Designing a minibinder against the transcriptional regulator MraZ

The target is MraZ from unclassified candidate division Zixibacteria.

Target sequence: MTAFKGTYKYSVDEKGRVNIPAKFRKSTSSTTHDVFVLTRGLEGCLFVYPVEEWEKVEEKLKRLEFTQKKTRLFERHLLPNASDAVLDRQGRITIPTNLLEFARIKKEVLILGVLERIEIWDPEIYNQYLASAEKTYEEIAEELFRPEE

Starting binder sequence: MLTEEEIREKAKEISKIDAGQLTVEGEEGKIIVNVERLDEGKLEVTIYDENGDYIESAEIPKEAKEALKKAMEKYPKNSAEYQILFFVLLLLQ

In silico complex, binder last:
């Protein structure tokens, strides 16, 4: 599938509905694949996966050592709060109340394309996250693409 | 009711990203206007009522700037129609 990219700003309506960008819907467009998986994200956002990308995440989760306390804690935060999100005819998904509360979404959201997933952020939380970064974009890039030793 | 300056500020904010939204006051309640940037400078405009129910949508080509200006002349500046057209015009770059 084509990688998700770009930044979109929408609002969540009174029913918890939010638009998924047309470009993102076209990247996964198939009459049988209007389903996403909505989960808690990291740093206080939400993650939204196409079903096929969520299956890859599940395979990674199944390989974690279940007998480790941290594995169980992580899984207990993630999976009970995950839900299927079906696109309506206008290309919107519904965010359950528990996930809106987790991400502290008030009304406006930033929707980010991040390769295999979509991220949904409260704009203030996102700005705080970026402002708190210890390293610059360039420094992070150098570390990530440095040959491993 | 939104002022012209409020609409300009919202359009400026959204002009730097791929989509955004404006809420205007209509005769039957609030109207939500979604605008998404498509390829080739086109805009996808979708309109919802205050309950979030779909009203209509359209793709606006980048060449529609003069047509939008002409359409705006048909409406009072304090109307929802004018504010919607003005918002779309500002985003059509």
């Amino acid at each position: 599938m084509t990688a998700f990219k770009g930044t979109y700003k929408y609002s969540v309506d009174e029913k918890g509905r939010v638009n998924i960008p047309a470009k993102f819907r076209k990247s996964t467009s198939s009459t049988t694949h209007d389903v996403f998986v909505l989960t808690r994200g990291l740093e206080g956002c939400l993650f939204v996966y196409p079903v096929e990308e969520w299956e890859k995440v599940e395979e990674k989760l199944k390989r974690l050592e279940f007998t480790q306390k941290k594995t169980r804690l992580f899984e207990r935060h993630l999976l009970p709060n995950a839900s299927d999100a079906v696109l309506d005819r206008q290309g919107r998904i519904t965010i359950p109340t528990n996930l809106l509360e987790f991400a502290r979404i008030k009304k406006e959201v930033l929707i980010l394309g991040v390769l295999e997933r979509i991220e949904i952020w409260d704009p203030e939380i996102y700005n705080q996250y970026l402002a708190s970064a210890e390293k610059t974009y360039e420094e992070i890039a150098e570390e990530l693409f440095r040959p491993e030793e | 009711m939104l002022t012209e300056e409020e609409i300009r500020e919202k359009a400026k904010e959204i002009s730097k990203i791929d989509a955004g939204q404006l809420t205007v006051e209509g005769e039957e309640g609030k109207i939500i206007v979604n605008v998404e940037r498509l390829d080739e400078g086109k805009l996808e405009v979708t309109i919802y009522d205050e309950n979030g129910d779909y009203i209509e949508s359209a793709e606006i080509p980048k060449e529609a700037k003069e047509a939008l200006k002409k359409a705006m002349e048909k409406y009072p500046k304090n109307s929802a129609e004018y504010q919607i057209l003005f918002f779309v015009l500002l985003l059509l770059q």

All structures and changes in binding described here are computer predictions, not laboratory measurements.

1. Q: The starting design is the first template, the design on which variants are built and against which they are judged. What does A19S, in the binder's first strand, do?
A: The variant is predicted to bind more weakly. Neither it nor the template has a reliable placement on MraZ, so contacts cannot explain the effect of the added hydroxyl. Ala19 stays.

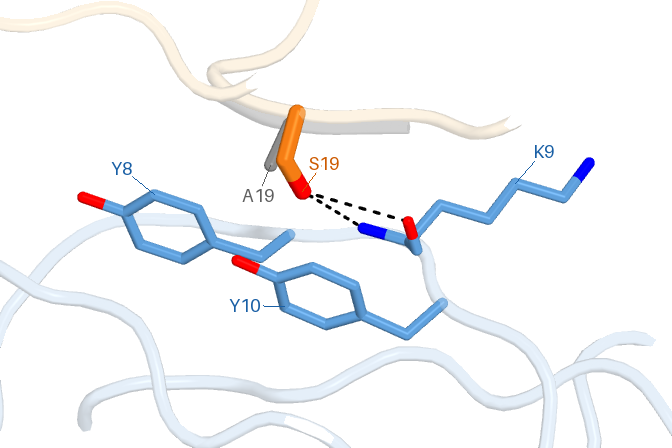
A19S near target Tyr8, Lys9 and Tyr10, with the old side chain gray, the new one orange and target residues blue. Here and below, any dashes link polar atoms that lie close in one sampled model; the text counts only contacts that most of the models share.

2. Q: How does D18V, in the loop just before that strand, fare?
A: It is predicted to bind more weakly, and Asp18 is kept. A branched hydrocarbon takes the place of an acidic side chain, but both complexes are too uncertain to show why that matters.

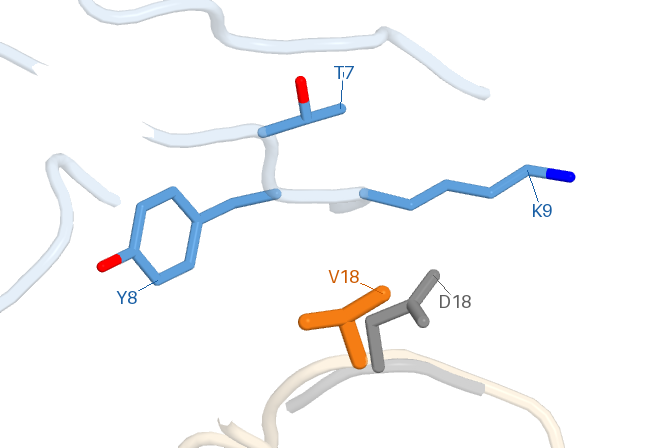
D18V with target Thr7, Tyr8 and Lys9, the old binder superimposed on the new pose.

3. Q: What follows from I17L, in the same binder loop?
A: Weaker binding is predicted, so the template keeps Ile17. Leucine only moves the branch point of the side chain, and with neither design settled on the target, the cause remains open.

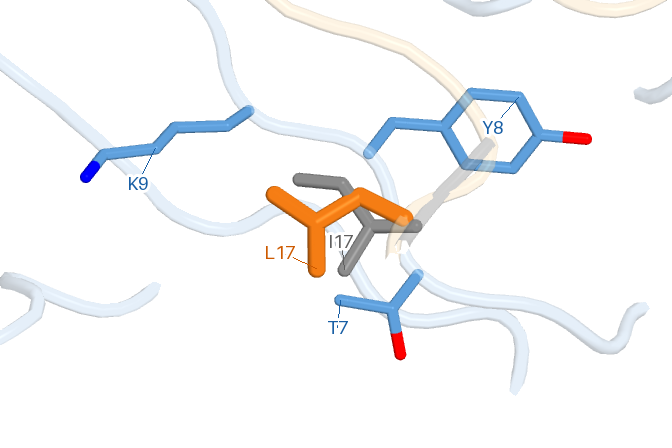
I17L beside target Thr7, Tyr8 and Lys9.

4. Q: What happens with A19G, which removes a methyl group from the binder's first strand?
A: This variant is predicted to bind far more tightly and becomes the template. The binder now has a well-defined position, with the backbone of its Gly19 hydrogen bonded to the backbone of target Lys9. Such pairing requires the two chains to come close, and having no side chain here probably allows that approach.

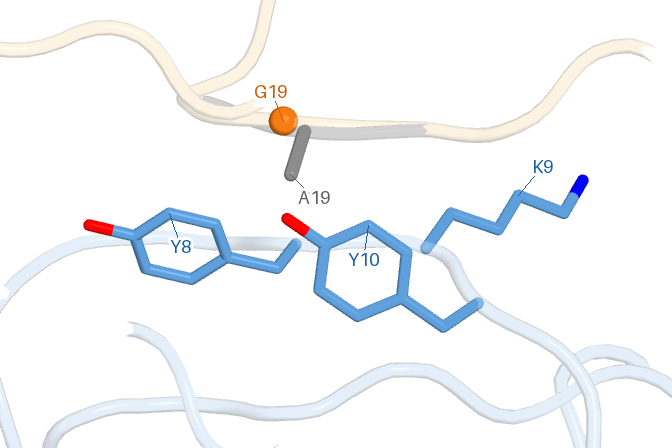
A19G beside target Tyr8, Lys9 and Tyr10.

5. Q: With Gly19 in place, what does E13D do in the binder's first helix?
A: The binder is predicted to bind more weakly, and Glu13 stays. Both acids form a salt bridge with target Lys9, so no lost contact accounts for the difference. The shorter aspartate may reach the lysine with poorer geometry.

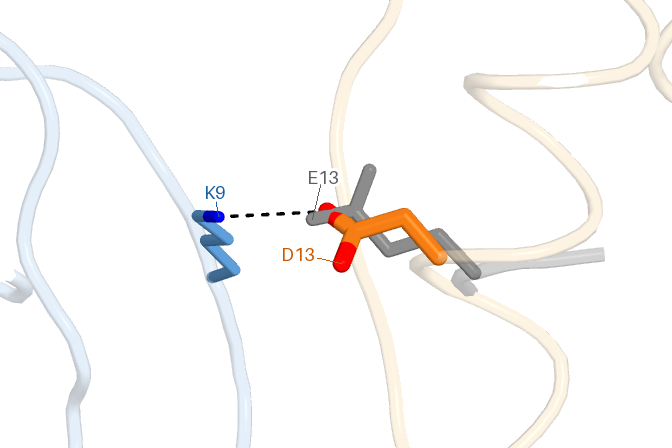
E13D and target Lys9.

6. Q: How does an aromatic replacement in the binder loop, I17Y, compare?
A: It is predicted to bind more weakly and is dropped. Ile17 rests against target Thr7, Tyr8 and Lys9, whereas tyrosine trades Tyr8 for target Leu110. Hydrogen bonds from binder Asn34 to target Asn19 and from the binder's Val35 backbone to target Tyr10 disappear. Binder Gln21 moves against target Tyr10 and shifts its bond with target Ser11 to that residue's backbone, while binder Glu13 comes near the like-charged target Glu108. The bulky ring seems to displace the binder.

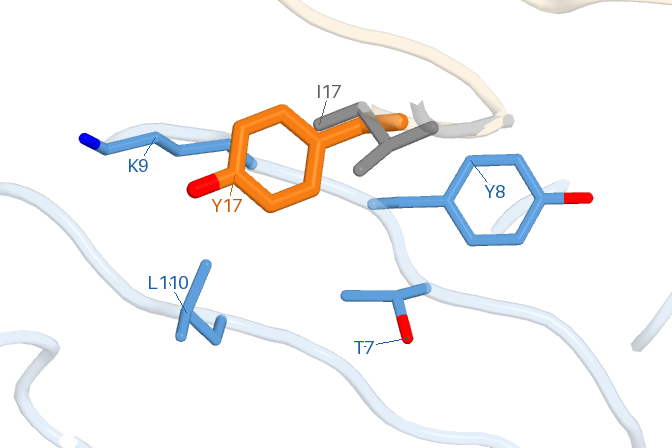
I17Y among target Thr7, Tyr8, Lys9 and Leu110.

7. Q: What is the effect of E36D, in the binder's second strand?
A: Predicted binding is about the same, and the template retains Glu36. Glutamate lies against target Tyr8, Pro21 and Ala22 and hydrogen bonds to the backbone of Ala22 and Lys23. Aspartate keeps only Tyr8 but adds a hydrogen bond to target Tyr10. The bonds of binder Asn34 and Val35 are lost, while binder Gln21 rearranges, pairing with the backbone of target Lys9 and contacting Tyr10. These gains and losses plausibly cancel.

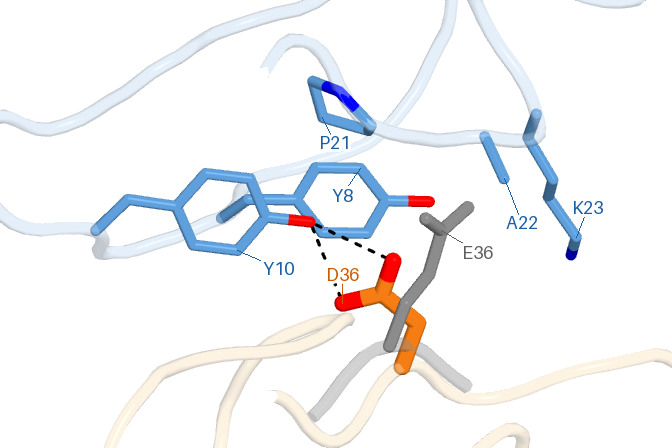
E36D with target Tyr8, Tyr10, Pro21, Ala22 and Lys23.

8. Q: What does N34W, also in the second strand, bring?
A: The variant is predicted to bind far more weakly, so Asn34 remains. Asparagine sits against target Tyr10 and hydrogen bonds to target Asn19; tryptophan touches both but makes no such bond. Binder Gln21 also loses its bond to target Ser11, and binder Tyr48 its contact with target Arg92. The indole is probably too large for a spot that suits a small amide.

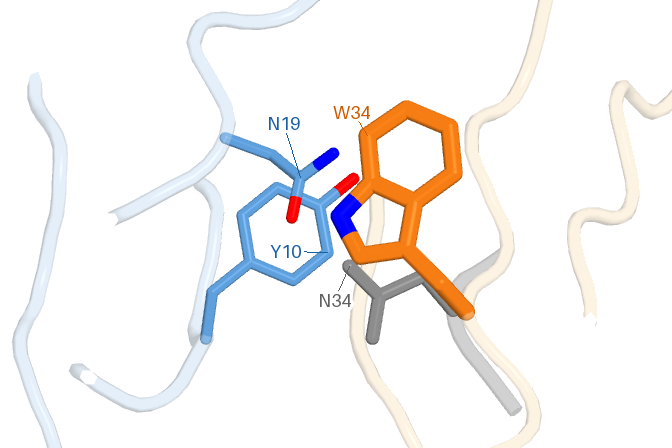
N34W next to target Tyr10 and Asn19.

9. Q: How does the binder respond to G19Y in its first strand?
A: It is predicted to bind much more weakly, and Gly19 is kept. Where glycine pairs with the backbone of target Lys9, the tyrosine variant has no dependable docking position at all. The ring likely holds the two backbones apart.

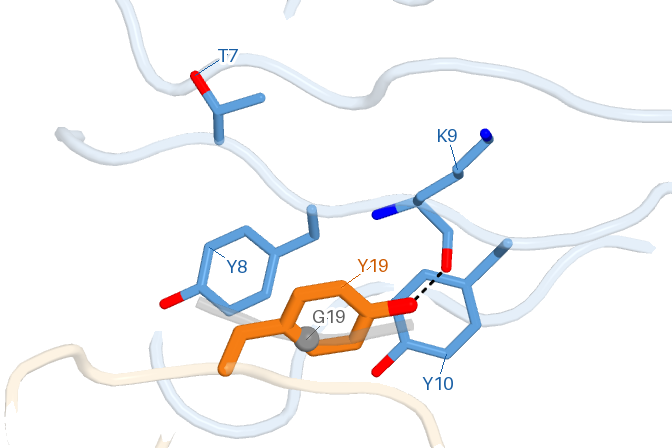
G19Y with target Thr7, Tyr8, Lys9 and Tyr10.

10. Q: What about G19R, with a flexible, positively charged side chain at that position?
A: Far weaker binding is again predicted, and the template is unchanged. The binder's placement becomes uncertain, along with its backbone bond to target Lys9. Alanine, serine, tyrosine and arginine all leave the complex poorly defined, which suggests a lack of room for side chains of any chemistry.

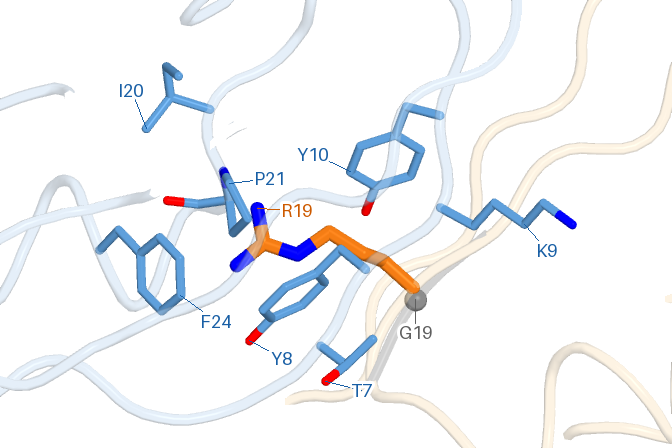
G19R superimposed on the template's pose, with target residues including Tyr8, Lys9, Tyr10, Ile20, Pro21 and Phe24.

11. Q: What does N51K do in the loop after the binder's third strand?
A: This variant is predicted to bind more tightly and becomes the template, carrying Gly19 with it. Asn51 only grazes target Arg17, and Lys51 only grazes target Asp13 and Arg17; meanwhile binder Ile17 loses contact with target Lys9. Attraction between the lysine and Asp13 may help, but such faint contacts do not really explain the gain.

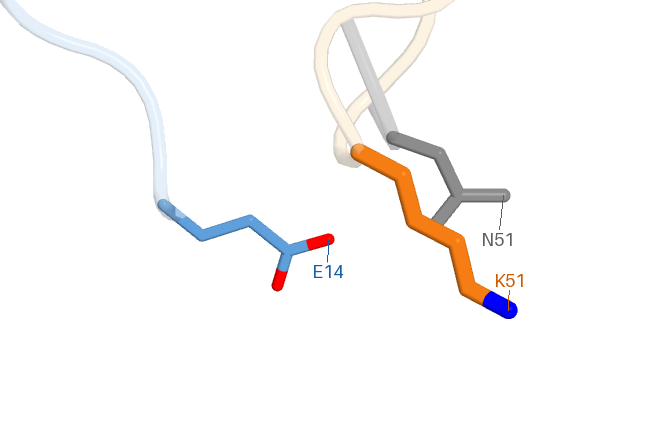
N51K with target Glu14.

12. Q: On this template, how does the loop replacement I17M fare?
A: It is predicted to bind more weakly, and Ile17 stays. Isoleucine contacts target Thr7 and Tyr8, whereas methionine contacts Thr7 and Lys9. Binder Asn34 and Val35 lose their hydrogen bonds, and binder Gln21 now bonds to target Asn19 and the Ser11 backbone. Methionine, like tyrosine, gives up Tyr8, suggesting that isoleucine's compact shape matters as well as its hydrophobicity.

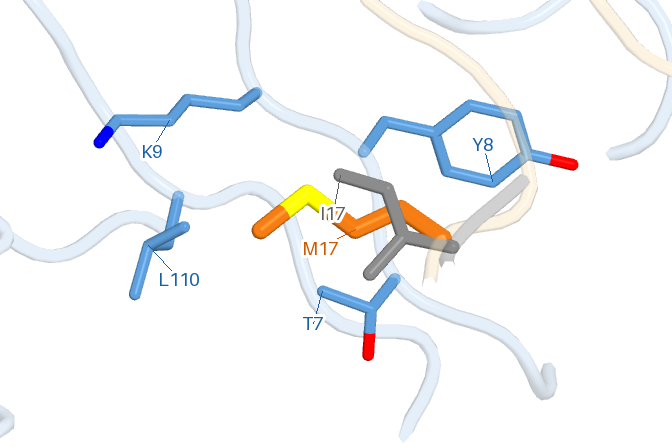
I17M among target Thr7, Tyr8, Lys9 and Leu110.

13. Q: What results from Y48K, in the binder's third strand?
A: The prediction is weaker binding, so Tyr48 is retained. Tyrosine hydrogen bonds to target Asn19 and lies against Asn19, Gln90 and Arg92. Lysine preserves the bond but none of the packing, and the backbone of binder Gly52 loses its bond to target Arg17. The missing flat ring is a likely cause, perhaps compounded by a positive charge near Arg92.

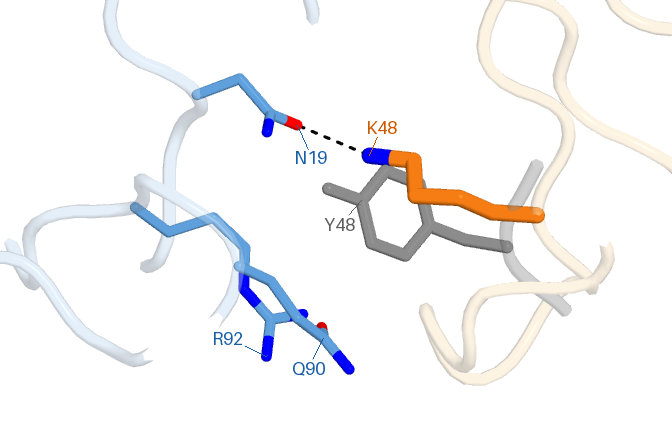
Y48K facing target Asn19, Gln90 and Arg92.

14. Q: What does the charge reversal R37E do in the binder's second strand?
A: The variant is predicted to bind more weakly and is set aside. Arg37 scarcely reaches target Lys23, while Glu37 makes a backbone hydrogen bond to it. Other gains include a salt bridge from binder Asp53 to target Arg17, but binder Asn34 and Val35 lose their hydrogen bonds. Since E36D loses those same bonds at no clear cost, the contacts do not fully explain the result.

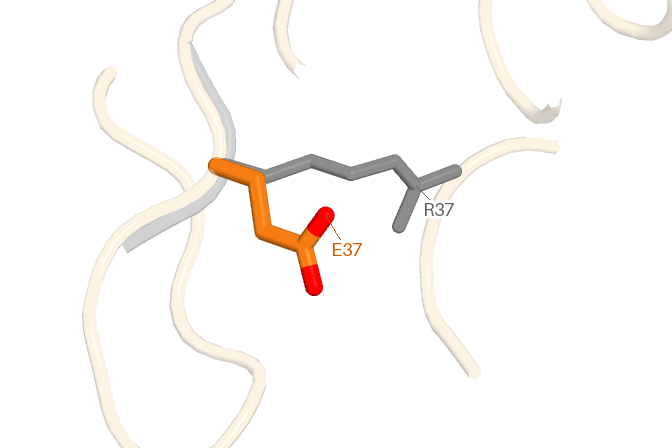
R37E, with no target residue close enough to be drawn.

15. Q: What happens when Y48F removes a hydroxyl from the third strand?
A: The binder is predicted to bind about as tightly as before, and the template keeps Tyr48. Phenylalanine gives up target Asn19 but still lies against Gln90 and Arg92, and the backbone of binder Lys51 gains a hydrogen bond to target Arg17. Taken with Y48K, this suggests that the ring matters more than the bond to Asn19.

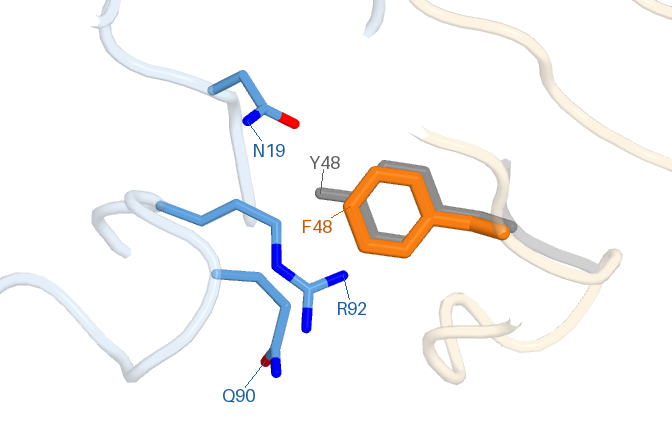
Y48F facing target Asn19, Gln90 and Arg92.

16. Q: How does D18F, in the loop before the first strand, compare with the template?
A: It is predicted to bind far more weakly, so Asp18 stays. Aspartate nestles against target Gly6 and Tyr8 and hydrogen bonds to the backbone of target Thr7 through both its backbone and its side chain. With phenylalanine, the binder cannot be placed reliably. The ring cannot make the side-chain bond and probably crowds the backbone pairing too.

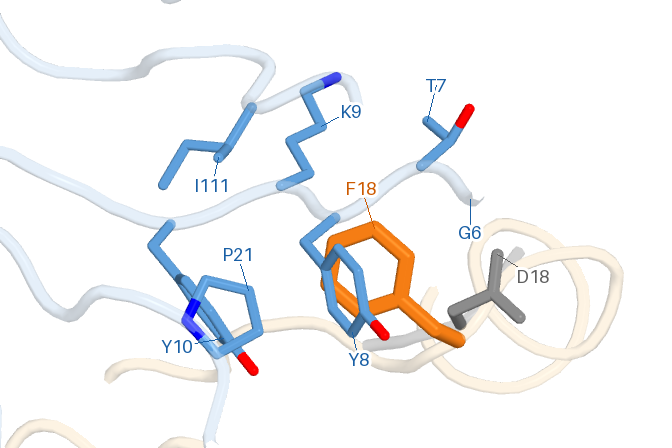
D18F superimposed on the template's pose, with target residues including Gly6, Thr7, Tyr8, Pro21 and Ile111.

17. Q: What is the effect of N78D, in a later loop of the binder?
A: Predicted binding is essentially unchanged, and the replacement is not carried forward. Neither residue makes a consistent contact with MraZ, which is presumably why the added charge matters little.

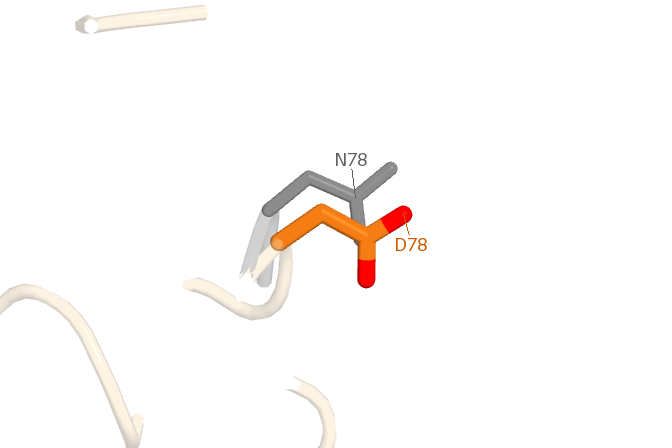
N78D, with no target residue within drawing distance.

18. Q: What does I17E, in the loop before the first strand, do?
A: The variant is predicted to bind much more weakly, and Ile17 is kept. Isoleucine's fit against target Thr7 and Tyr8 gives way to a complex with no trustworthy arrangement. A carboxylate is costly to remove from water and is probably a poor substitute for that compact nonpolar contact.

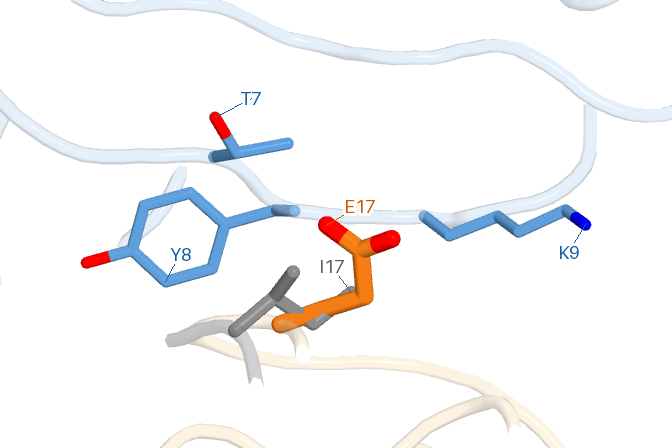
I17E beside target Thr7, Tyr8 and Lys9.

The best design overall is A19G+N51K. It has a confidently modelled interface and is predicted to bind far more tightly than the starting design, with the larger step coming from A19G.

Final binder sequence: MLTEEEIREKAKEISKIDGGQLTVEGEEGKIIVNVERLDEGKLEVTIYDEKGDYIESAEIPKEAKEALKKAMEKYPKNSAEYQILFFVLLLLQ

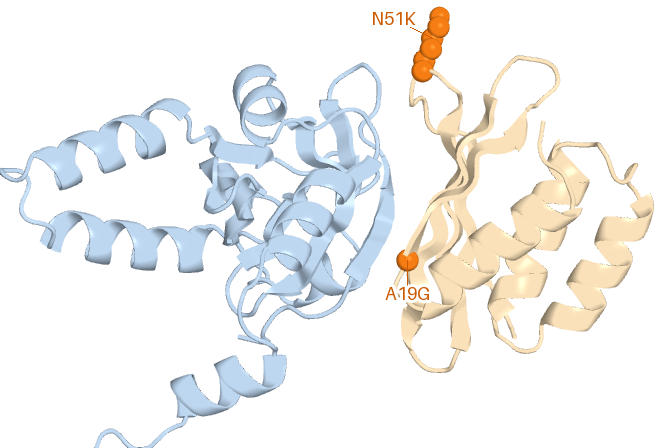
The whole final complex, with MraZ pale blue, the binder pale orange and the replacements A19G+N51K marked by orange spheres.

Against MraZ, the predictions chiefly favor close backbone pairing with the target strand from Thr7 to Lys9. On the binder, this calls for glycine at position 19, a small hydrogen-bonding aspartate at 18 and a compact, hydrophobic isoleucine at 17. Nearby, glutamate is preferred to aspartate at binder position 13 for the salt bridge to target Lys9.

They also favor a small amide at binder position 34, against target Tyr10 and Asn19, and an aromatic ring at 48, either tyrosine or phenylalanine, against target Gln90 and Arg92. Lysine is preferred to asparagine at 51, for unclear reasons, and either acid serves at 36. Binder Gln21, Val35, Asp39, Gly52 and Tyr54 also contact the target in the final model, but their preferences are untested.

The changes to avoid, on these predictions, are a side chain at binder position 19, hydrophobic replacements at 18, a different shape or a negative charge at 17, a bulky ring at 34, glutamate at 37 and loss of the ring at 48.